The target is a BZIP domain-containing protein from Saliceae.

Target sequence: MSSSMDNKMVAIRNGRRATRSTKRKLRDNKLTRSIKRIRADMAEINEGHERIRHGQKEVRQKFEEISKETAKLKEETNIISKQSAANQVRLDLMFQIIKARSENDAPRDAVLTQILRELINGRAEPELKQAPRGEAITRSKELGRGLSSQGLSP

Starting minibinder: MSEELILILAAAYIIYRQIEAIIASGGLGSPAGRRRARELQEDFDELAELFIEVAEEEERRRRRRRR

Predicted starting complex, target first:
Amino acid sequence: MSSSMDNKMVAIRNGRRATRSTKRKLRDNKLTRSIKRIRADMAEINEGHERIRHGQKEVRQKFEEISKETAKLKEETNIISKQSAANQVRLDLMFQIIKARSENDAPRDAVLTQILRELINGRAEPELKQAPRGEAITRSKELGRGLSSQGLSP
Amino acid sequence: MSEELILILAAAYIIYRQIEAIIASGGLGSPAGRRRARELQEDFDELAELFIEVAEEEERRRRRRRR
Repeated sequence: MSSSMDNKMVAIRNGRRATRSTKRKLRDNKLTRSIKRIRADMAEINEGHERIRHGQKEVRQKFEEISKETAKLKEETNIISKQSAANQVRLDLMFQIIKARSENDAPRDAVLTQILRELINGRAEPELKQAPRGEAITRSKELGRGLSSQGLSP
Repeated sequence: MSEELILILAAAYIIYRQIEAIIASGGLGSPAGRRRARELQEDFDELAELFIEVAEEEERRRRRRRR
């Protein structure tokens, strides 16, 4: 145990100075290690933050792609709705033709039937005498596979 | 006469089911849905053309009976 008296006066005085100097060095070393540890932790946090930023950029890019596809789908759905409305007009003409015939109104029957024919031919290809390729008659059915041309070949 | 009504009912059925059938095929965003939309429109047009032909033939028969 120590006692030490071992360091009575002289040892105590020198021990006090050496202890004080050693204690300051230990404190400085602890502080230096704490600072290094904190810097390493901050660097690791920064790396995690950059990974999060990269993931956020990727999510935003995907959202932009989805938004573009959504707008395209809306336009295509609008096309179907317009086609359905046009088909409803044609169906109404069919009912009017039957009604005109039930009323023995031959002039009205003929006018309405011609209007219906023109609406359907206007969606298809106007047949104006010529000769495209193909005699106009079956030209649109080109040889080869089905639809002939994209539907536009004259 | 009844042929014309059958054609009208078939055309009305296409209109009634048009949107549902395209959606069931994946919508216009898929190739199958776009193909179904095109097929249904072609079927409607064929029914309308046949209706015109049947209606005109019936009118010719009625004129012949009246003279």

Nothing here was measured at the bench: every structure and every effect on binding comes from a prediction model.

The first variant combines Q18Y and A48V. In the binder's first helix, Q18 only grazes the target's S84 and N87, while A48, in the second helix, rests against the target's I120. Predicted affinity is essentially unchanged. Y18 hydrogen bonds to the target's Q83 and I80 backbone, and V48 adds L116, but small losses elsewhere may offset these gains. The starting design remains the incumbent.

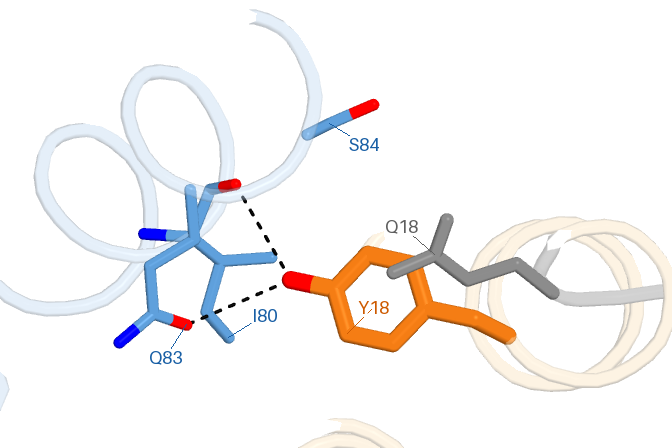
Q18Y beside the target's I80, Q83 and S84, with the old side chain in gray, the new one in orange and target residues in blue. These views use one predicted model apiece and draw its polar contacts as dashes; the text follows the consensus of the predictions, so the two can differ.

R62K changes a residue late in the second helix that lies against the target's R101 and hydrogen bonds to its backbone. Predicted affinity holds steady. Lysine loses both interactions and keeps the like-charge pairing, so the arginine's contacts probably count for little. R62 stays.

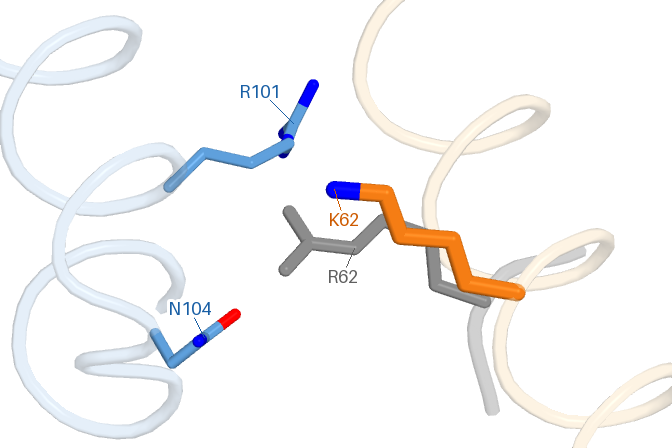
R62K with the target's R101 and N104.

Q41N shortens a second-helix side chain that hydrogen bonds to the target's N87. The model sees no real difference in affinity. Asparagine keeps that bond and also reaches the target's Q83 and R123, suggesting that either amide will do. The incumbent keeps Q41.

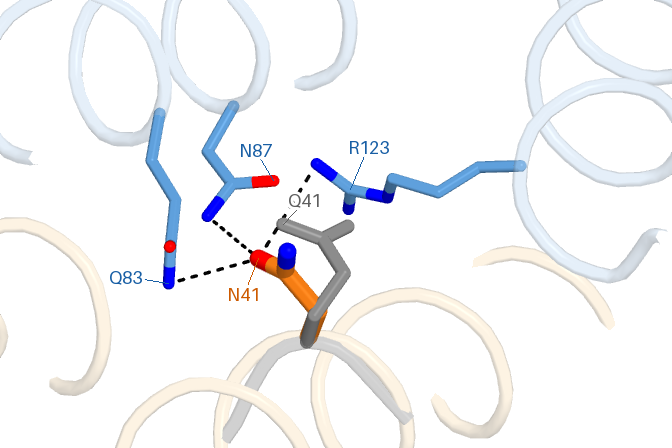
Q41N among the target's Q83, N87 and R123.

Next come E49K and A55T, both in the second helix. E49 touches the target's I120, and A55 makes a backbone hydrogen bond to the target's R101. Predicted affinity rises, and this variant becomes the incumbent. K49 still touches I120, while T55 keeps the bond and adds packing against R101. Either the charge reversal or the extra packing could be responsible.

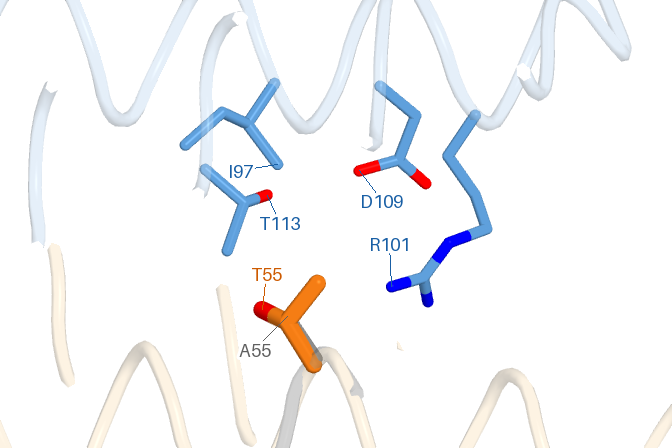
A55T near the target's I97, R101, D109 and T113.

R34G removes a second-helix side chain that forms a salt bridge with the target's E76 but also sits near its positive K72. Predicted affinity stays level, and R34 is retained. Glycine makes no lasting target contact, so the arginine's attraction and repulsion may roughly cancel.

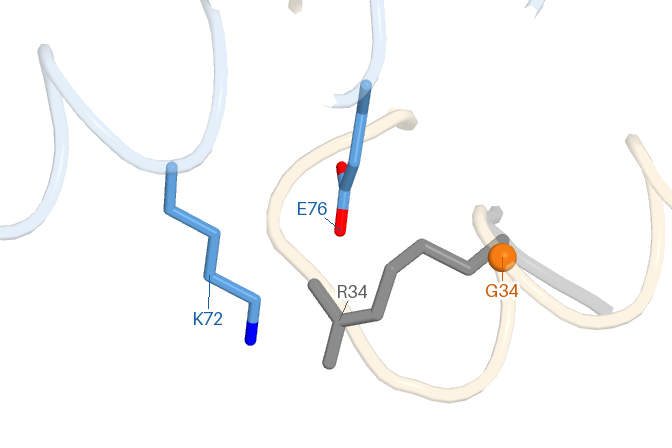
R34G with the target's K72 and E76.

I8L arrives with R62Q. In the first helix, I8 leans on the target's M94 and F95, while R62 now hydrogen bonds to the target's N104, still close to R101. The pair leaves predicted affinity where it was and is not kept. L8 spreads onto L91 and I98 as well, and Q62 just brushes R101. This hydrophobic patch seems to accept either aliphatic side chain.

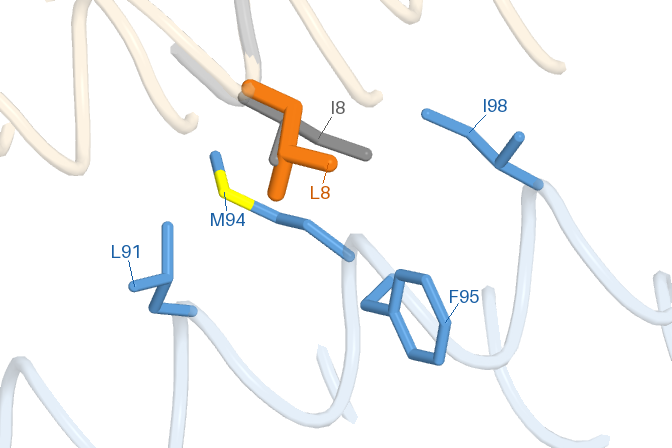
I8L against the target's L91, M94, F95 and I98.

F44H alters a second-helix ring that lies against the target's N87 and R90. Predicted affinity falls, so F44 stays. Histidine touches the same residues and even hydrogen bonds to both. A likely explanation is that these bonds, which compete with water, are worth less than a larger nonpolar ring covering the side chains.

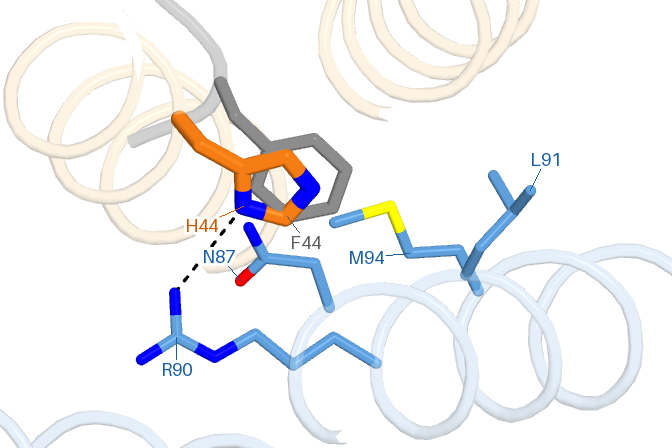
F44H with the target's N87, R90, L91 and M94.

E4T and I22T put threonine at either end of the first helix. E4 touches the target's I98 and forms a salt bridge with R101, and I22 sits against the target's I80 and S81. This variant is set aside after a fall in predicted affinity. T4 keeps I98 but loses the bridge, and T22 trades its contacts for T77. Either loss could matter.

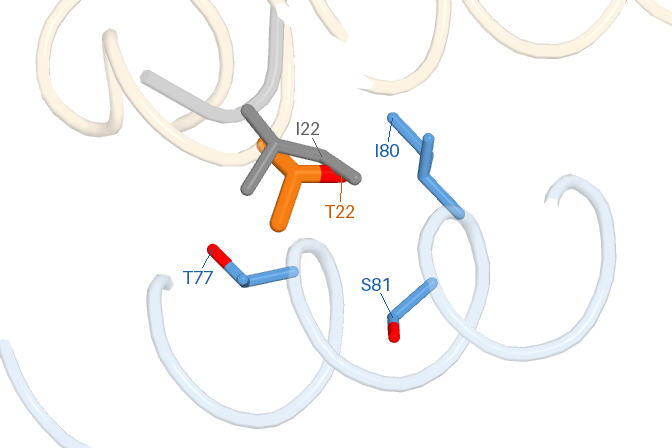
I22T near the target's T77, I80 and S81.

I22H changes only the isoleucine facing the target's I80 and S81. Predicted affinity falls sharply, and the incumbent stands. Histidine meets T77 and I80, but the binder's Q18, L28 and R34 each lose a contact. A flat, polar ring probably fits poorly here and unsettles its neighbors.

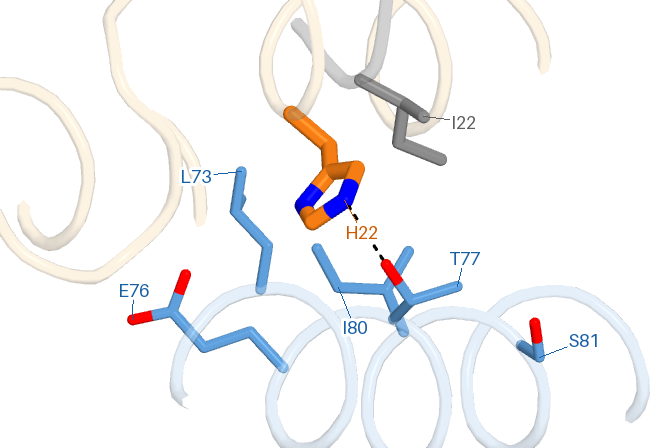
H22, from the mutation I22H, with the target's L73, E76, T77, I80 and S81.

F51R is paired with T55V. The second helix's F51 nestles among the target's M94, I97, I98 and L116, while T55 touches the target's R101 and makes a backbone hydrogen bond to it. There is a steep fall in predicted affinity, and neither mutation is kept. The model cannot place this binder reliably, so new contacts are unknown. A charge in that hydrophobic patch is a plausible cause, though T55V may contribute.

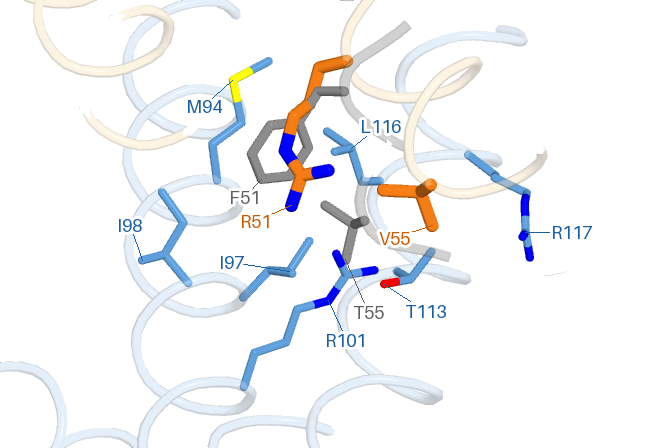
F51R and T55V with target residues including M94, I97, I98, R101 and L116.

R34H and F51L replace the arginine bridging to the target's E76 and the ring in the patch around the target's M94. Predicted affinity hardly moves, leaving the incumbent in place. The binder shifts, with H34 lying along the target's L73, E76, T77 and I80, and L51 holding only M94 and I97. A smaller hydrophobe appears workable at 51, although H34 or the new pose may be compensating.

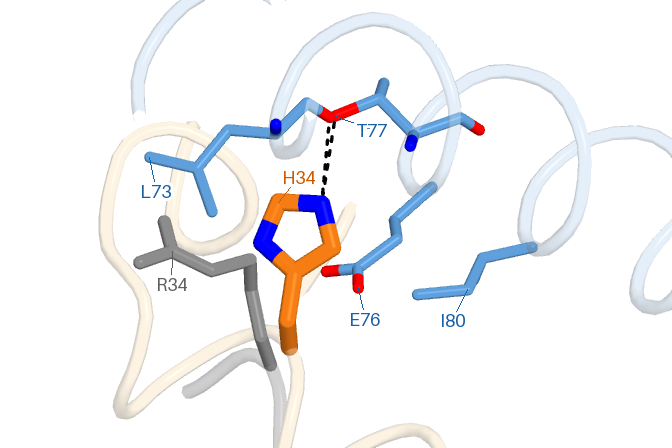
R34H beside the target's L73, E76, T77 and I80.

I52F enlarges a second-helix residue that contacts the target's L116 and R117. Down goes predicted affinity, and the mutation is dropped. The ring reaches T113, R117 and I120 but leaves L116, and the binder's Q18, I22 and F51 each give up a contact. It may be too bulky for the helices to settle together.

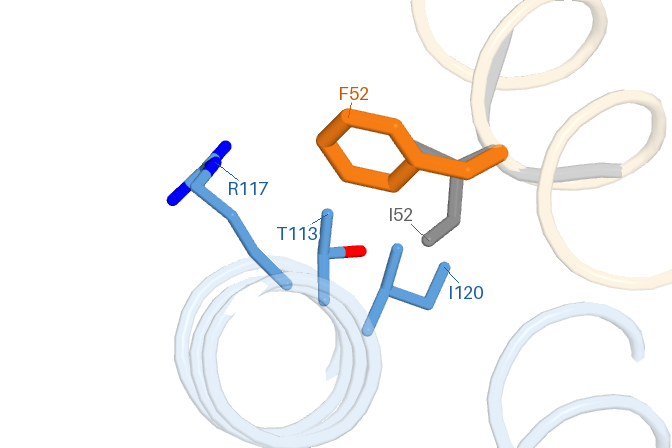
I52F with the target's T113, R117 and I120.

I8Y and A11F add aromatic rings to the first helix, where I8 meets the target's M94 and F95 and A11 only skims its L91 and M94. Predicted affinity falls a long way, so the incumbent stays. No dependable arrangement of the complex emerges. Crowding is a reasonable guess, but it cannot be pinned on either ring.

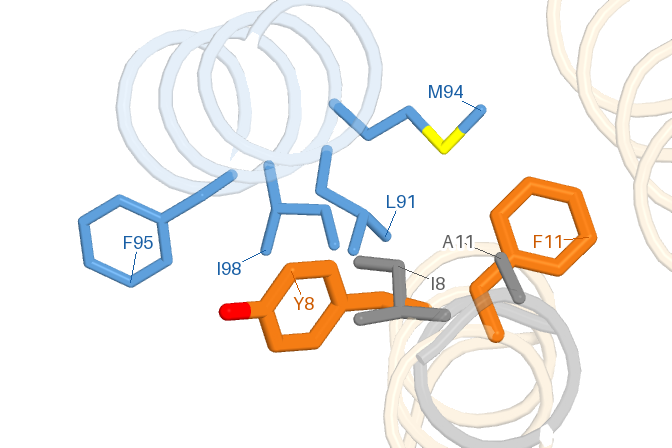
I8Y and A11F with the target's L91, M94, F95 and I98.

I22S is combined with F44H, changing the isoleucine at the target's I80 and S81 and the ring at its N87 and R90. The fall in predicted affinity is large, and both are discarded. S22 retains only I80, H44 hydrogen bonds to N87, and the binder's L28 and A37 lose contacts. F44H alone cost less, which suggests that a small polar residue at 22 adds to the damage.

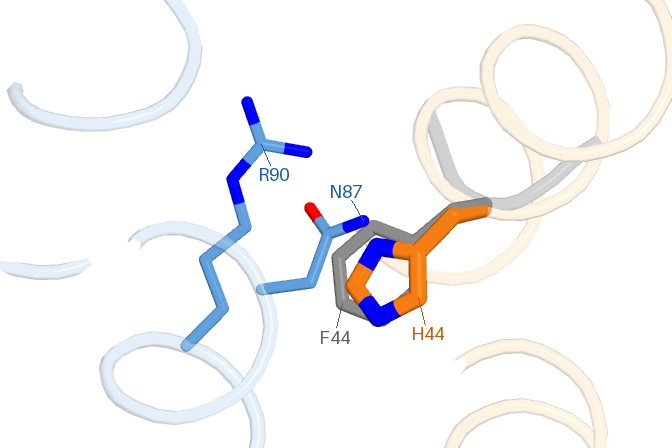
F44H beside the target's N87 and R90.

F51S replaces the ring among the target's M94, I97, I98 and L116 with a small hydroxyl side chain. Predicted affinity falls steeply, so F51 remains. Serine scarcely reaches M94 and L116, and the binder shifts. With no other mutation involved, this is good evidence that the patch needs hydrophobic bulk.

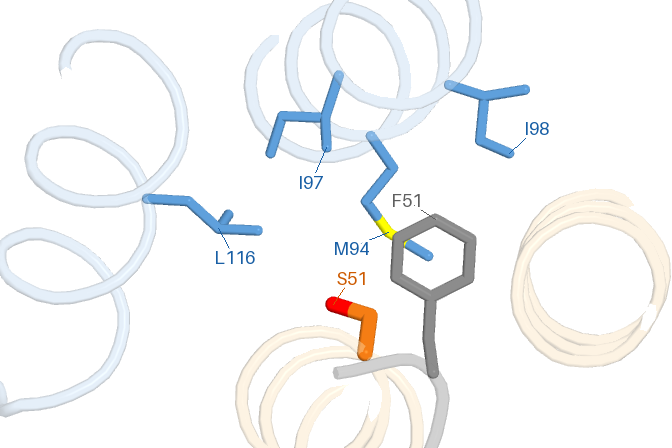
F51S with the target's M94, I97, I98 and L116.

K49E restores the original glutamate where the binder's lysine touches the target's I120. The result is a fall in predicted affinity, and K49 is kept. Glutamate also touches I120, so the contacts offer no explanation. Still, this isolates position 49 and indicates that lysine contributed to the earlier gain from E49K and A55T.

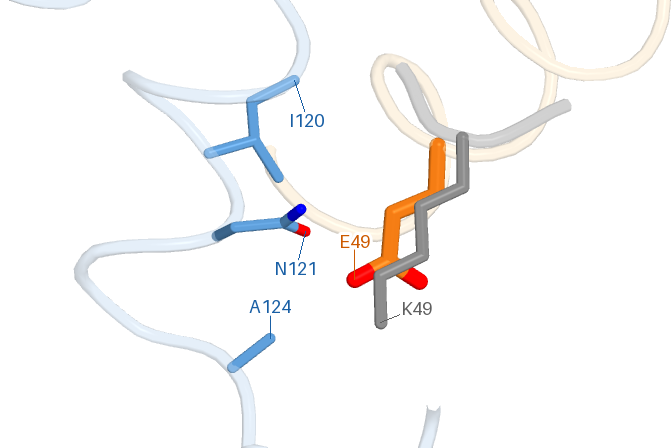
K49E near the target's I120, N121 and A124.

I52L swaps the isoleucine at the target's L116 and R117 for its isomer. Predicted affinity rises, making this the new incumbent. The binder shifts, and L52 lies against R117 and I120. Phenylalanine reached those residues too, so contacts alone do not explain the gain. Leucine may simply fit better, being less bulky than phenylalanine and more at home in a helix than isoleucine.

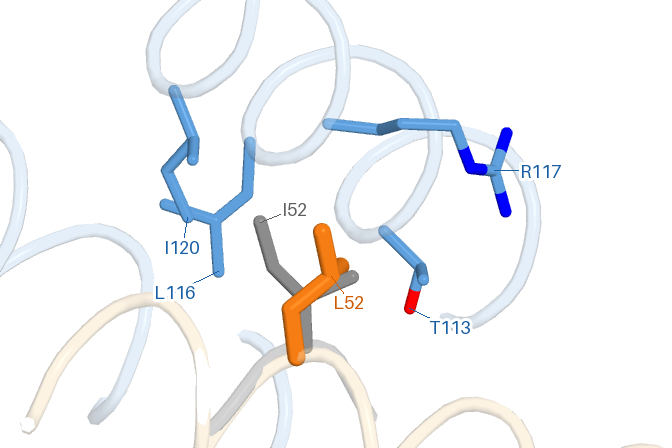
I52L with the target's T113, L116, R117 and I120.

F51W comes with T55A. In the incumbent, F51 touches the target's M94, I98 and L116, while T55 touches the target's T113 and keeps its backbone bond to R101. Predicted affinity is about the same, and the pair is not adopted. In a shifted pose, W51 also reaches I97 and A55 preserves the bond. The patch seems to have room for a larger ring, with no evident benefit from this combination.

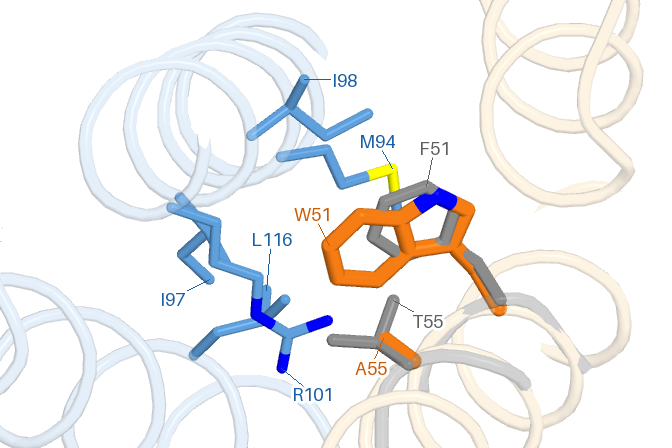
F51W and T55A with the target's M94, I97, I98, R101 and L116.

I14S is tried with T55A. The first helix's I14 has no consistent target contact, while T55 meets the target's T113 and R101. Predicted affinity rises, and the variant takes over as incumbent. S14 makes no consistent contact either, and A55 keeps the backbone bond. The binder repositions: L5 and I6 now meet the target's I98 and L9 meets F95, while E4 loses I98 and R101 and I8 loses M94. The new seating may explain the gain, but neither mutation can be credited alone.

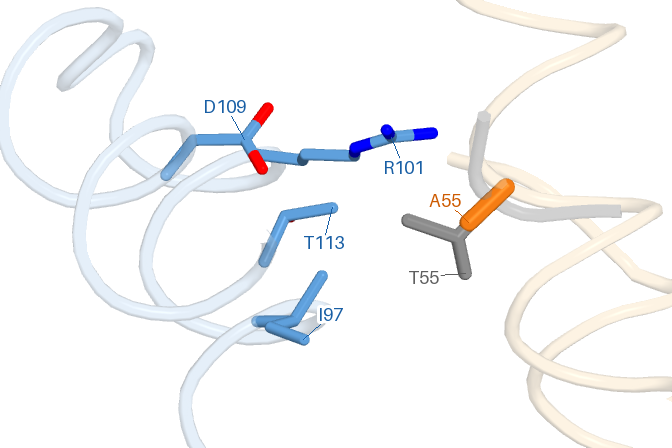
T55A near the target's I97, R101, D109 and T113.

That variant is the best overall, with predicted affinity far above the start and a confidently modelled interface. It carries I14S, E49K and I52L, with position 55 back at alanine.

Final sequence: MSEELILILAAAYSIYRQIEAIIASGGLGSPAGRRRARELQEDFDELAKLFLEVAEEEERRRRRRRR

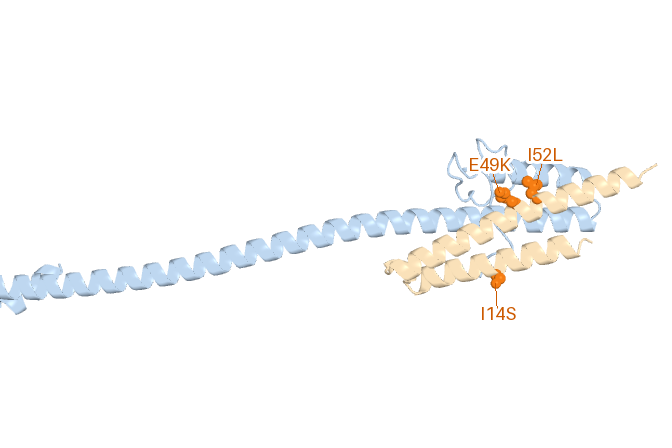
The final complex, with the target in pale blue, the binder in pale orange and side chains that differ from the start as orange spheres.

The predictions favor a binder that covers the target's hydrophobic helical surface. Position 51 needs a substantial nonpolar side chain for the target's M94, I97, I98 and L116. Phenylalanine serves, and leucine and tryptophan are tolerated in the combinations tried. Position 44 prefers phenylalanine to histidine against the target's N87 and R90, and position 52 prefers leucine to isoleucine or phenylalanine beside its R117 and I120. In the final pose, the binder's L5, I6, L9, Y13 and Y16 cover the target from N87 to I98.

Around that core, lysine is favored over glutamate at 49, and either amide at 41 can bond to the target's N87. The binder's D45, E56 and E58 form salt bridges with the target's R90, R117 and R101, though their worth is untested. Positions 34 and 62 look forgiving.

The predictions argue against small or charged residues at 51, paired aromatics at 8 and 11, and polar replacements for I22, although that residue is not among the final pose's contacts. Above all, they discourage trading nonpolar packing for extra hydrogen bonds.